# Side-chain changes in a minibinder for a STAS domain-containing protein

The target is a STAS domain-containing protein from *Pseudoalteromonas*.

Target sequence: MFAAHGEWRILIVDSIVFIQPFGAFNREGVLEFQYDVTNQVMAVPAGTLHRVVTDLRFFELSTADSQSVVQEYFEGVKQRGYERIDYIGANALSRQLLEGLWSGTQMQVVFHDSLEAFLAHCPECQEQLPWLAGND

Starting binder: MTYDELFLELVELYREAQKDPELEKIFQDIQLAVFAAGKGSPEFVIKEIKKELKKAKSEKEKDFLKRLLDVREKMAEVIKKAEQ

The two are predicted to dock like this:
């Protein structure tokens, strides 16, 4: 048995879910992370949330045995009514895996190379810069 | 039940298994079979749970596997309905 490993932050503002994972995750950590996100999203009235911003600048990796639980979790995400998903600073492996997960869907998915590129593309999120930068 | 509600139940079953070496071994055996096959389809996962249920020797193991199977079948049904 392995203790859960991984750290993350979640912020919900208006219709947007901001997610920021840090470092390395084992499968147990991925499950706890996904549990926390799911609980917080479910606490918000249905139809409120339209966008997710996942900041991967500080995410390193998850173990190979996490992949199936990620896929199962994504089946739920596809049904939450999100209109757009933005990823910030995904490494090459993460980007490849995420592109595969969204392949064949109608989800609008955008990958940004940097926080600056994201904010230029989504200036309405400028107010969350302190949170994204760690100054909350 | 929504998929998100079922997913929370699935994680709670994982947590239960983590606390019990007997259940953890069964859970790990299922996950290893799914990973080794390179197949994460709902049908394949359900098949592997049914295999373990047939082999289960204790009522605790049988109860856990029946609850896991129920959650997984419901999750598969939600996915199937969403694909219409």
């Amino acid at each position: 048995m392995f203790a859960a490993h991984g750290e993350w932050r979640i912020l919900i503002v208006d219709s947007i879910v901001f997610i920021q994972p840090f470092g390395a995750f084992n499968r147990e950590g991925v499950l706890e992370f996904q549990y926390d996100v799911t609980n917080q999203v479910m606490a918000v009235p249905a139809g409120t949330l339209h966008r997710v911003v996942t900041d991967l600048r500080f995410f390193e990796l998850s173990t190979a045995d996490s992949q199936s639980v990620v896929q199962e979790y994504f089946e739920g995400v596809k049904q939450r009514g999100y209109e757009r998903i933005d990823y910030i600073g995904a490494n090459a492996l993460s980007r490849q895996l995420l592109e595969g997960l969204w392949s064949g869907t109608q989800m609008q998915v955008v990958f940004h190379d940097s926080l600056e590129a994201f904010l230029a593309h989504c200036p309405e999120c400028q107010e969350q810069l302190p949170w994204l930068a760690g100054n909350d | 039940m929504t998929y998100d509600e079922l997913f929370l139940e699935l994680v709670e079953l994982y947590r239960e298994a983590q606390k019990d070496p007997e259940l953890e071994k069964i859970f790990q055996d299922i996950q290893l079979a799914v990973f080794a096959a390179g197949k994460g389809s709902p049908e394949f996962v359900i098949k592997e749970i049914k295999k373990e249920l047939k082999k289960a020797k204790s009522e605790k193991e049988k109860d856990f596997l029946k609850r896991l199977l129920d959650v997984r079948e419901k999750m598969a049904e939600v996915i199937k309905k969403a694909e219409q």

All structures and outcomes here are computed predictions, untested by experiment.

## L8V/F27E

L8V/F27E scores far below the starting design, which remains the incumbent. Binder Leu8, in helix 1, rests against target Tyr35, Thr38 and Met42, while binder Phe27, in helix 2, grazes target Arg27. The mutant cannot be placed reliably, so lost hydrophobic bulk is only a possible cause.

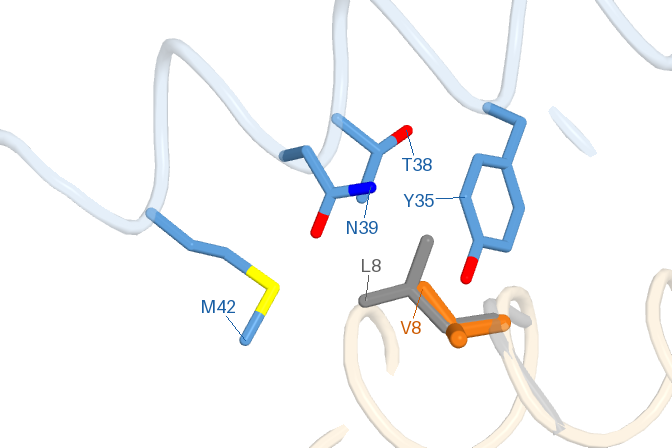
L8V laid onto the earlier pose, with the old side chain gray, the new one orange and target Tyr35, Thr38 and Met42 blue. The close-ups each come from a single predicted structure, whose polar contacts are dashed; the text counts only contacts that most of the models share.

## Y3F/F7I/F35M/V78L

Y3F/F7I/F35M/V78L is predicted to bind much more weakly. In the incumbent, Tyr3 hydrogen-bonds to the backbone of target Glu72, Phe7 meets target Gln34 and Tyr73, Phe35 covers target Ala64, and Val78 brushes target Gln79. With no dependable pose for the mutant, the damage cannot be traced to one change.

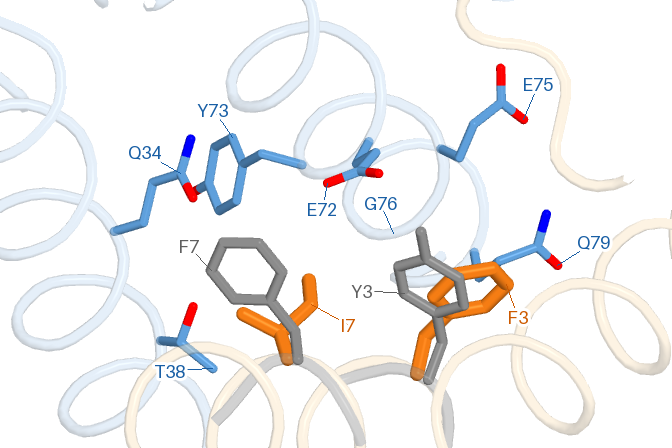
Y3F/F7I beside target Gln34, Glu72 and Tyr73.

## Y3L/L8V

Y3L/L8V scores far below the incumbent. Binder Leu3 touches target Glu75, Gly76 and Gln79 but loses the hydrogen bond and packing with target Glu72. Binder Val8 keeps leucine's partners, though a shorter, β-branched residue may fit them less snugly and suits a helix less well.

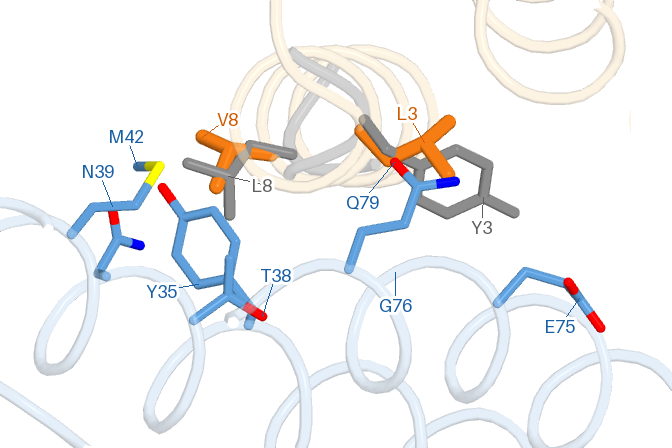
Y3L/L8V with target Tyr35, Met42, Glu75 and Gln79.

## F27Y/G40Y

F27Y/G40Y is predicted to bind more tightly and becomes the incumbent. In a binder loop, Gly40 hardly reaches target Gln71, whereas Tyr40 lies across target Ser68, Gln71 and Glu72. Binder Tyr27 makes no lasting contact, although binder Gln31 now meets target Arg27. The added loop surface plausibly helps, but the changes are not tested separately.

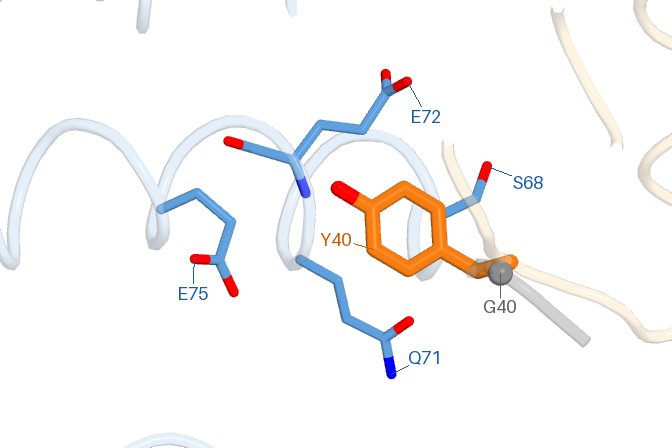
G40Y near target Ser68, Gln71 and Glu72.

## D4V/F7I/E24L/F35Y

D4V/F7I/E24L/F35Y falls far below the incumbent. Valine cannot reproduce the salt bridge from binder Asp4 to target Arg80. The other changes affect binder Phe7 against target Tyr73, binder Glu24 against target Met1, and binder Phe35 against target Ala64 and Asp65. The resulting pose is too uncertain to interpret.

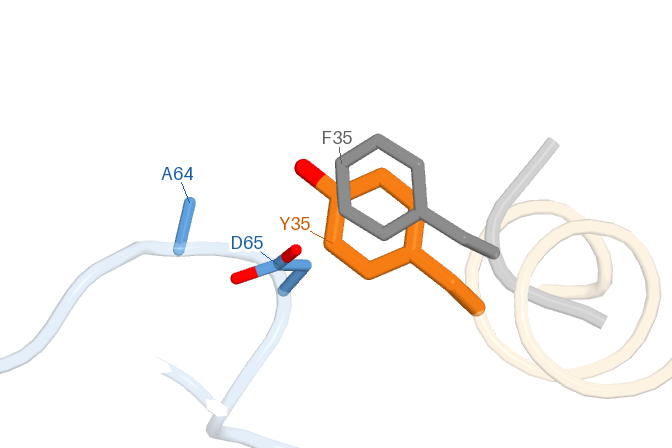
F35Y laid onto the earlier pose, beside target Ala64 and Asp65.

## R15H/Q18E/Q31E/R72K

R15H/Q18E/Q31E/R72K scores above the incumbent and is carried forward. Binder His15 replaces arginine's salt bridge to target Glu32 with a hydrogen bond and packing, and stays against target Tyr35. Binder Lys72 preserves the bridge to target Glu72. Binder Glu31 still touches target Arg27 but loses glutamine's hydrogen bond, and binder Glu18 sits near the like-charged target Glu32. These contacts do not readily explain the gain.

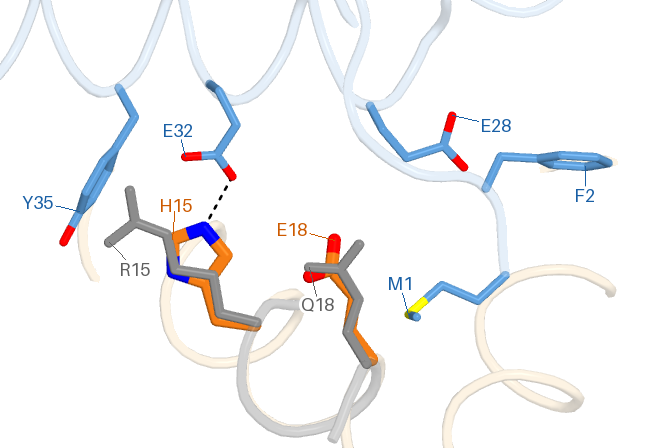
R15H/Q18E with target Met1, Glu32 and Tyr35.

## F7M/Y27E/F35D/I79N

Weaker binding is predicted for F7M/Y27E/F35D/I79N. Binder Glu27 gains a salt bridge to target Arg27, and binder Asn79 a hydrogen bond to target Gln79. However, binder Met7 loses target Tyr73, while binder Asp35 leaves target Ala64 and sets an acid against target Asp65. The new polar links apparently cannot repay the lost aromatic packing.

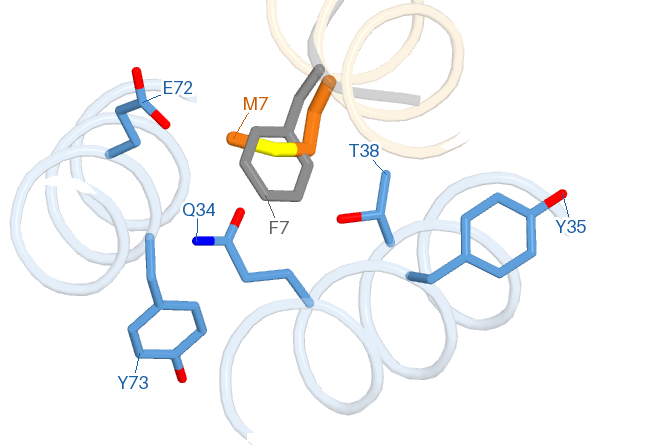
F7M among target Gln34, Thr38, Glu72 and Tyr73.

## E5R/Y14K/E24Q/V34F

E5R/Y14K/E24Q/V34F scores about level with the incumbent, which stays. Binder Lys14 keeps contact with target Leu31 and adds a salt bridge to target Glu32, but binder Gln24 loses the hydrogen bond to target Met1's backbone. These effects may cancel. Binder Arg5 still touches target Met42, and binder Phe34 remains peripheral.

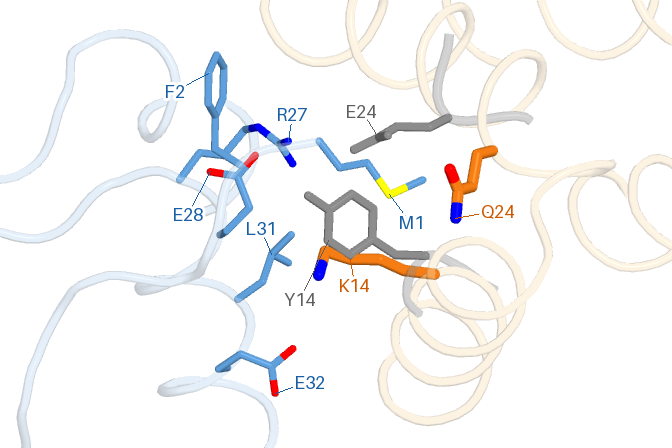
Y14K/E24Q near target Met1, Leu31 and Glu32.

## Y3W/E5F/L8N

Y3W/E5F/L8N is predicted to bind far more weakly. Binder Trp3 retains the backbone hydrogen bond to target Glu72, and binder Phe5 stays on target Met42. Binder Asn8 hydrogen-bonds to target Asn39 but gives up leucine's contact with target Met42. An amide may be a poor match for this largely nonpolar patch.

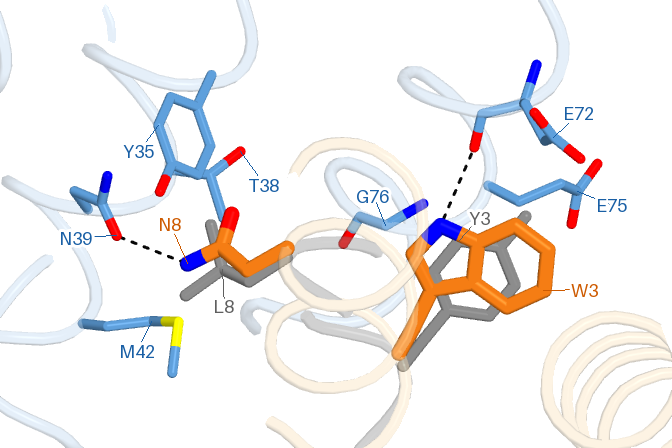
Y3W/L8N with target Tyr35, Asn39, Met42 and Glu72.

## D4N/V11M/Y40K

D4N/V11M/Y40K scores far below the incumbent. Neutral binder Asn4 exchanges the salt bridge with target Arg80 for hydrogen bonds, and binder Lys40 loses tyrosine's packing on target Gln71 and Glu72. Either loss could matter, as could crowding by binder Met11, which reaches beyond target Tyr35 to Leu31 and Val69.

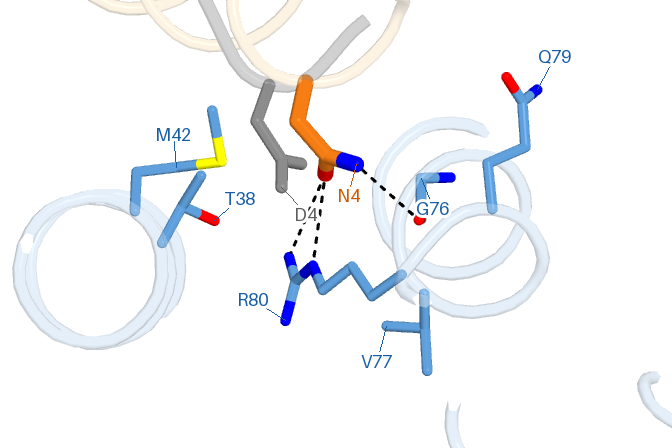
D4N beside target Met42, Gly76 and Arg80.

## F35T/K39H/I79H

The prediction for F35T/K39H/I79H is weaker binding. Binder Thr35 loses the ring's contacts with target Ala64 and Asp65, which may outweigh the new hydrogen bond from binder His79 to target Glu75. Binder loop position 39 has no stable target partner before or after.

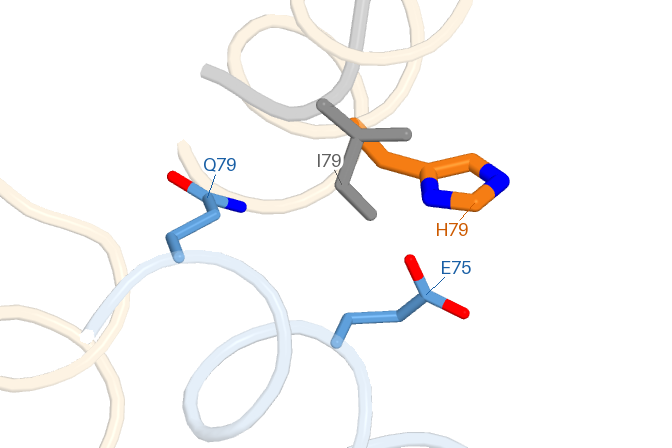
I79H near target Glu75 and Gln79.

## Y3F/E31Q

Y3F/E31Q leaves predicted binding essentially unchanged and is not adopted. Binder Phe3 lies against target Glu72, Glu75 and Gly76 without tyrosine's hydrogen bond, and binder Gln31 stays on target Arg27. This suggests that the ring at position 3 matters more than its hydroxyl.

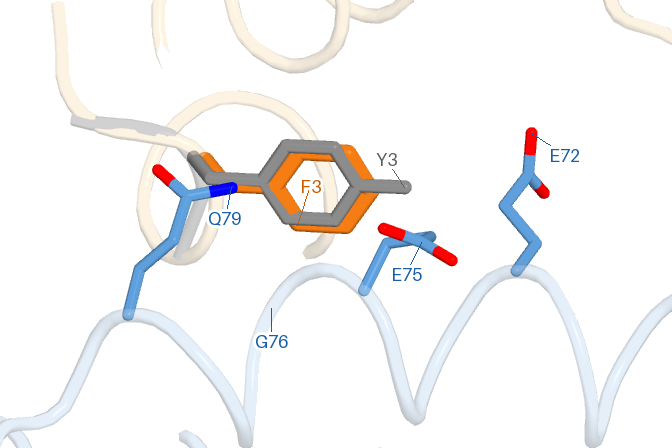
Y3F with target Glu72, Glu75 and Gly76.

## H15R/E31F/A33S/Y40G

H15R/E31F/A33S/Y40G scores below the incumbent. Binder Gly40 surrenders the loop's hold on target Gln71 and Glu72, a plausible cost. Binder Arg15 regains its bridge to target Glu32, and binder Phe31 extends from target Arg27 to Asp65 and Ser68, without rescuing the mutant. Binder position 33 stays off the interface.

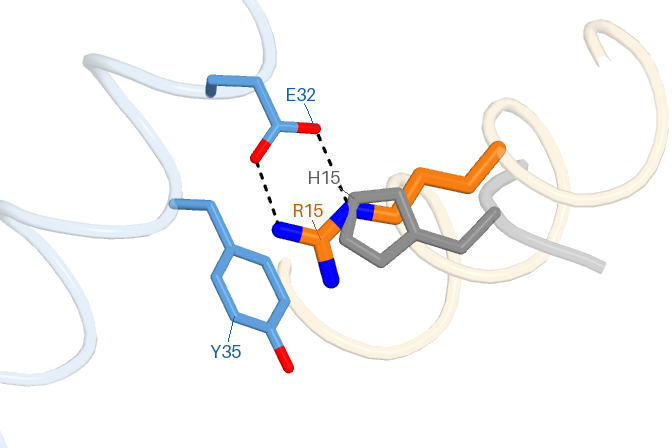
H15R beside target Glu32 and Tyr35.

## L10Y/Y40H/V78N

L10Y/Y40H/V78N is predicted to bind more tightly and takes over as the incumbent. Where leucine and valine only skimmed the target, binder Tyr10 hydrogen-bonds to target Arg27 and binder Asn78, in helix 4, to target Gln79. Binder His40 leaves target Glu72, settles against target Gln67 and Ser68, and hydrogen-bonds to target Gln71. Binder Tyr27 now also bonds to target Arg27. Better pairing with these polar side chains may account for the gain.

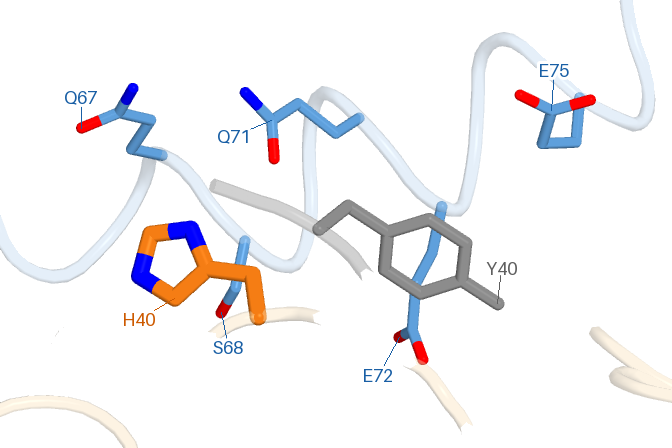
Y40H among target Gln67, Ser68 and Gln71.

## Y27I/N78V/I79V

Y27I/N78V/I79V is predicted to bind more weakly. Nonpolar binder Ile27 and Val78 cannot keep the hydrogen bonds to target Arg27 and Gln79, and binder Tyr10 also lets go of target Arg27. Binder Val79 still touches target Glu75. The result is consistent with those polar links being useful.

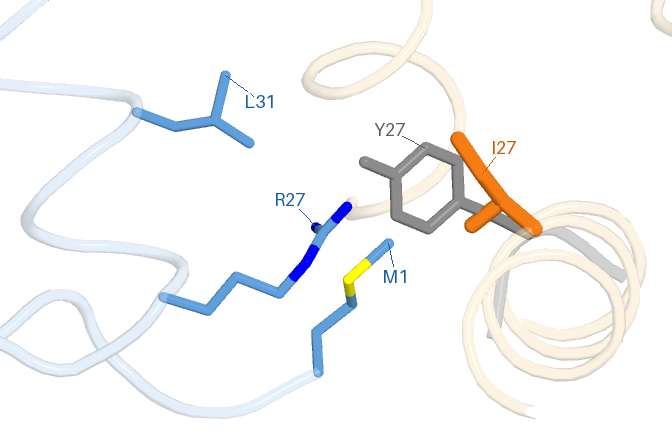
Y27I near target Met1, Arg27 and Leu31.

## Y10Q/H15R/Y27W/F35K

Y10Q/H15R/Y27W/F35K scores far below the incumbent. Binder Gln10 switches its hydrogen bond from target Arg27 to target Glu72, and binder Trp27 and Glu31 also lose that arginine. Binder Lys35 leaves target Ala64 and Asp65. Together these losses probably exceed anything binder Arg15 gains by bonding to target Glu32 and Tyr35.

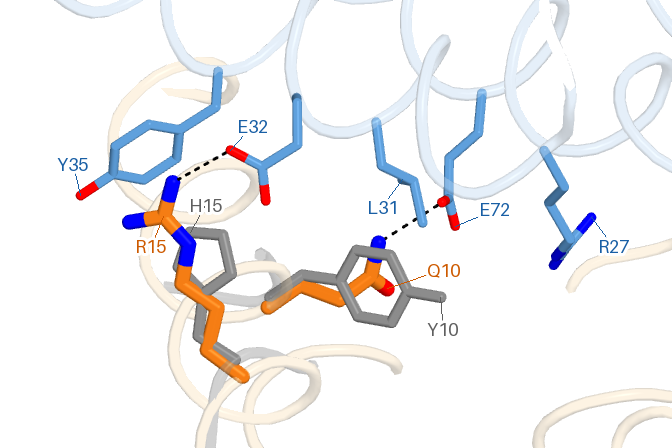
Y10Q/H15R with target Arg27, Glu32, Tyr35 and Glu72.

## Y14H/F35M

Y14H/F35M roughly ties with the incumbent and is not kept. Binder His14 holds target Met1 and Leu31 but loses Glu28, while binder Met35 holds target Asp65 but loses Ala64. Both replacements seem to preserve enough packing.

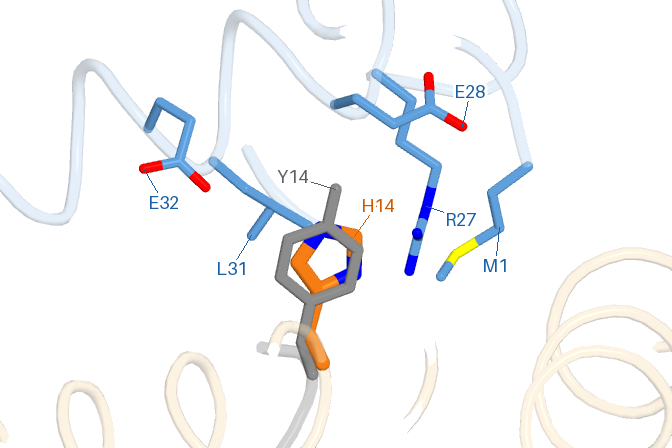
Y14H beside target Met1, Glu28 and Leu31.

## The final design and what the target wants

The best design carries L10Y/R15H/Q18E/F27Y/Q31E/G40H/R72K/V78N. It scores far above the start, with a confidently predicted interface.

Final binder: MTYDELFLEYVELYHEAEKDPELEKIYQDIELAVFAAGKHSPEFVIKEIKKELKKAKSEKEKDFLKRLLDVKEKMAENIKKAEQ

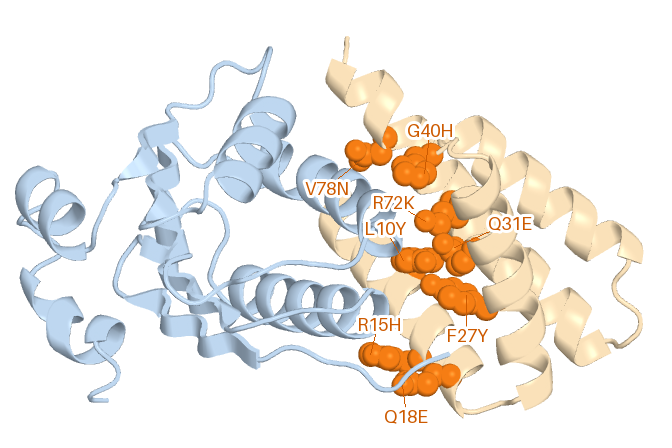
The final complex, with the target pale blue, the binder pale orange and side chains that differ from the start as orange spheres.

The predictions favor keeping the face of binder helix 1: an aromatic ring at position 3 over target Glu72, Glu75 and Gly76, aspartate at 4 for target Arg80, phenylalanine at 7 against target Gln34 and Tyr73, and leucine at 8 against target Tyr35, Thr38 and Met42.

Around that face, they favor side chains that can hydrogen-bond: binder Tyr10 and Tyr27 at target Arg27, binder His15 at target Glu32, and binder Asn78 at target Gln79. Binder position 40 does best with histidine or tyrosine near target Gln71, and position 35 with a large nonpolar residue, phenylalanine or methionine. Binder position 14 is more tolerant.

Mutants fare worse when they shorten binder Leu8 or make it polar, neutralize Asp4, remove the rings of Phe7 or position 40, or make position 35 polar or charged. An added salt bridge is no guarantee of improvement. Because every mutant combines changes, these preferences remain inferences.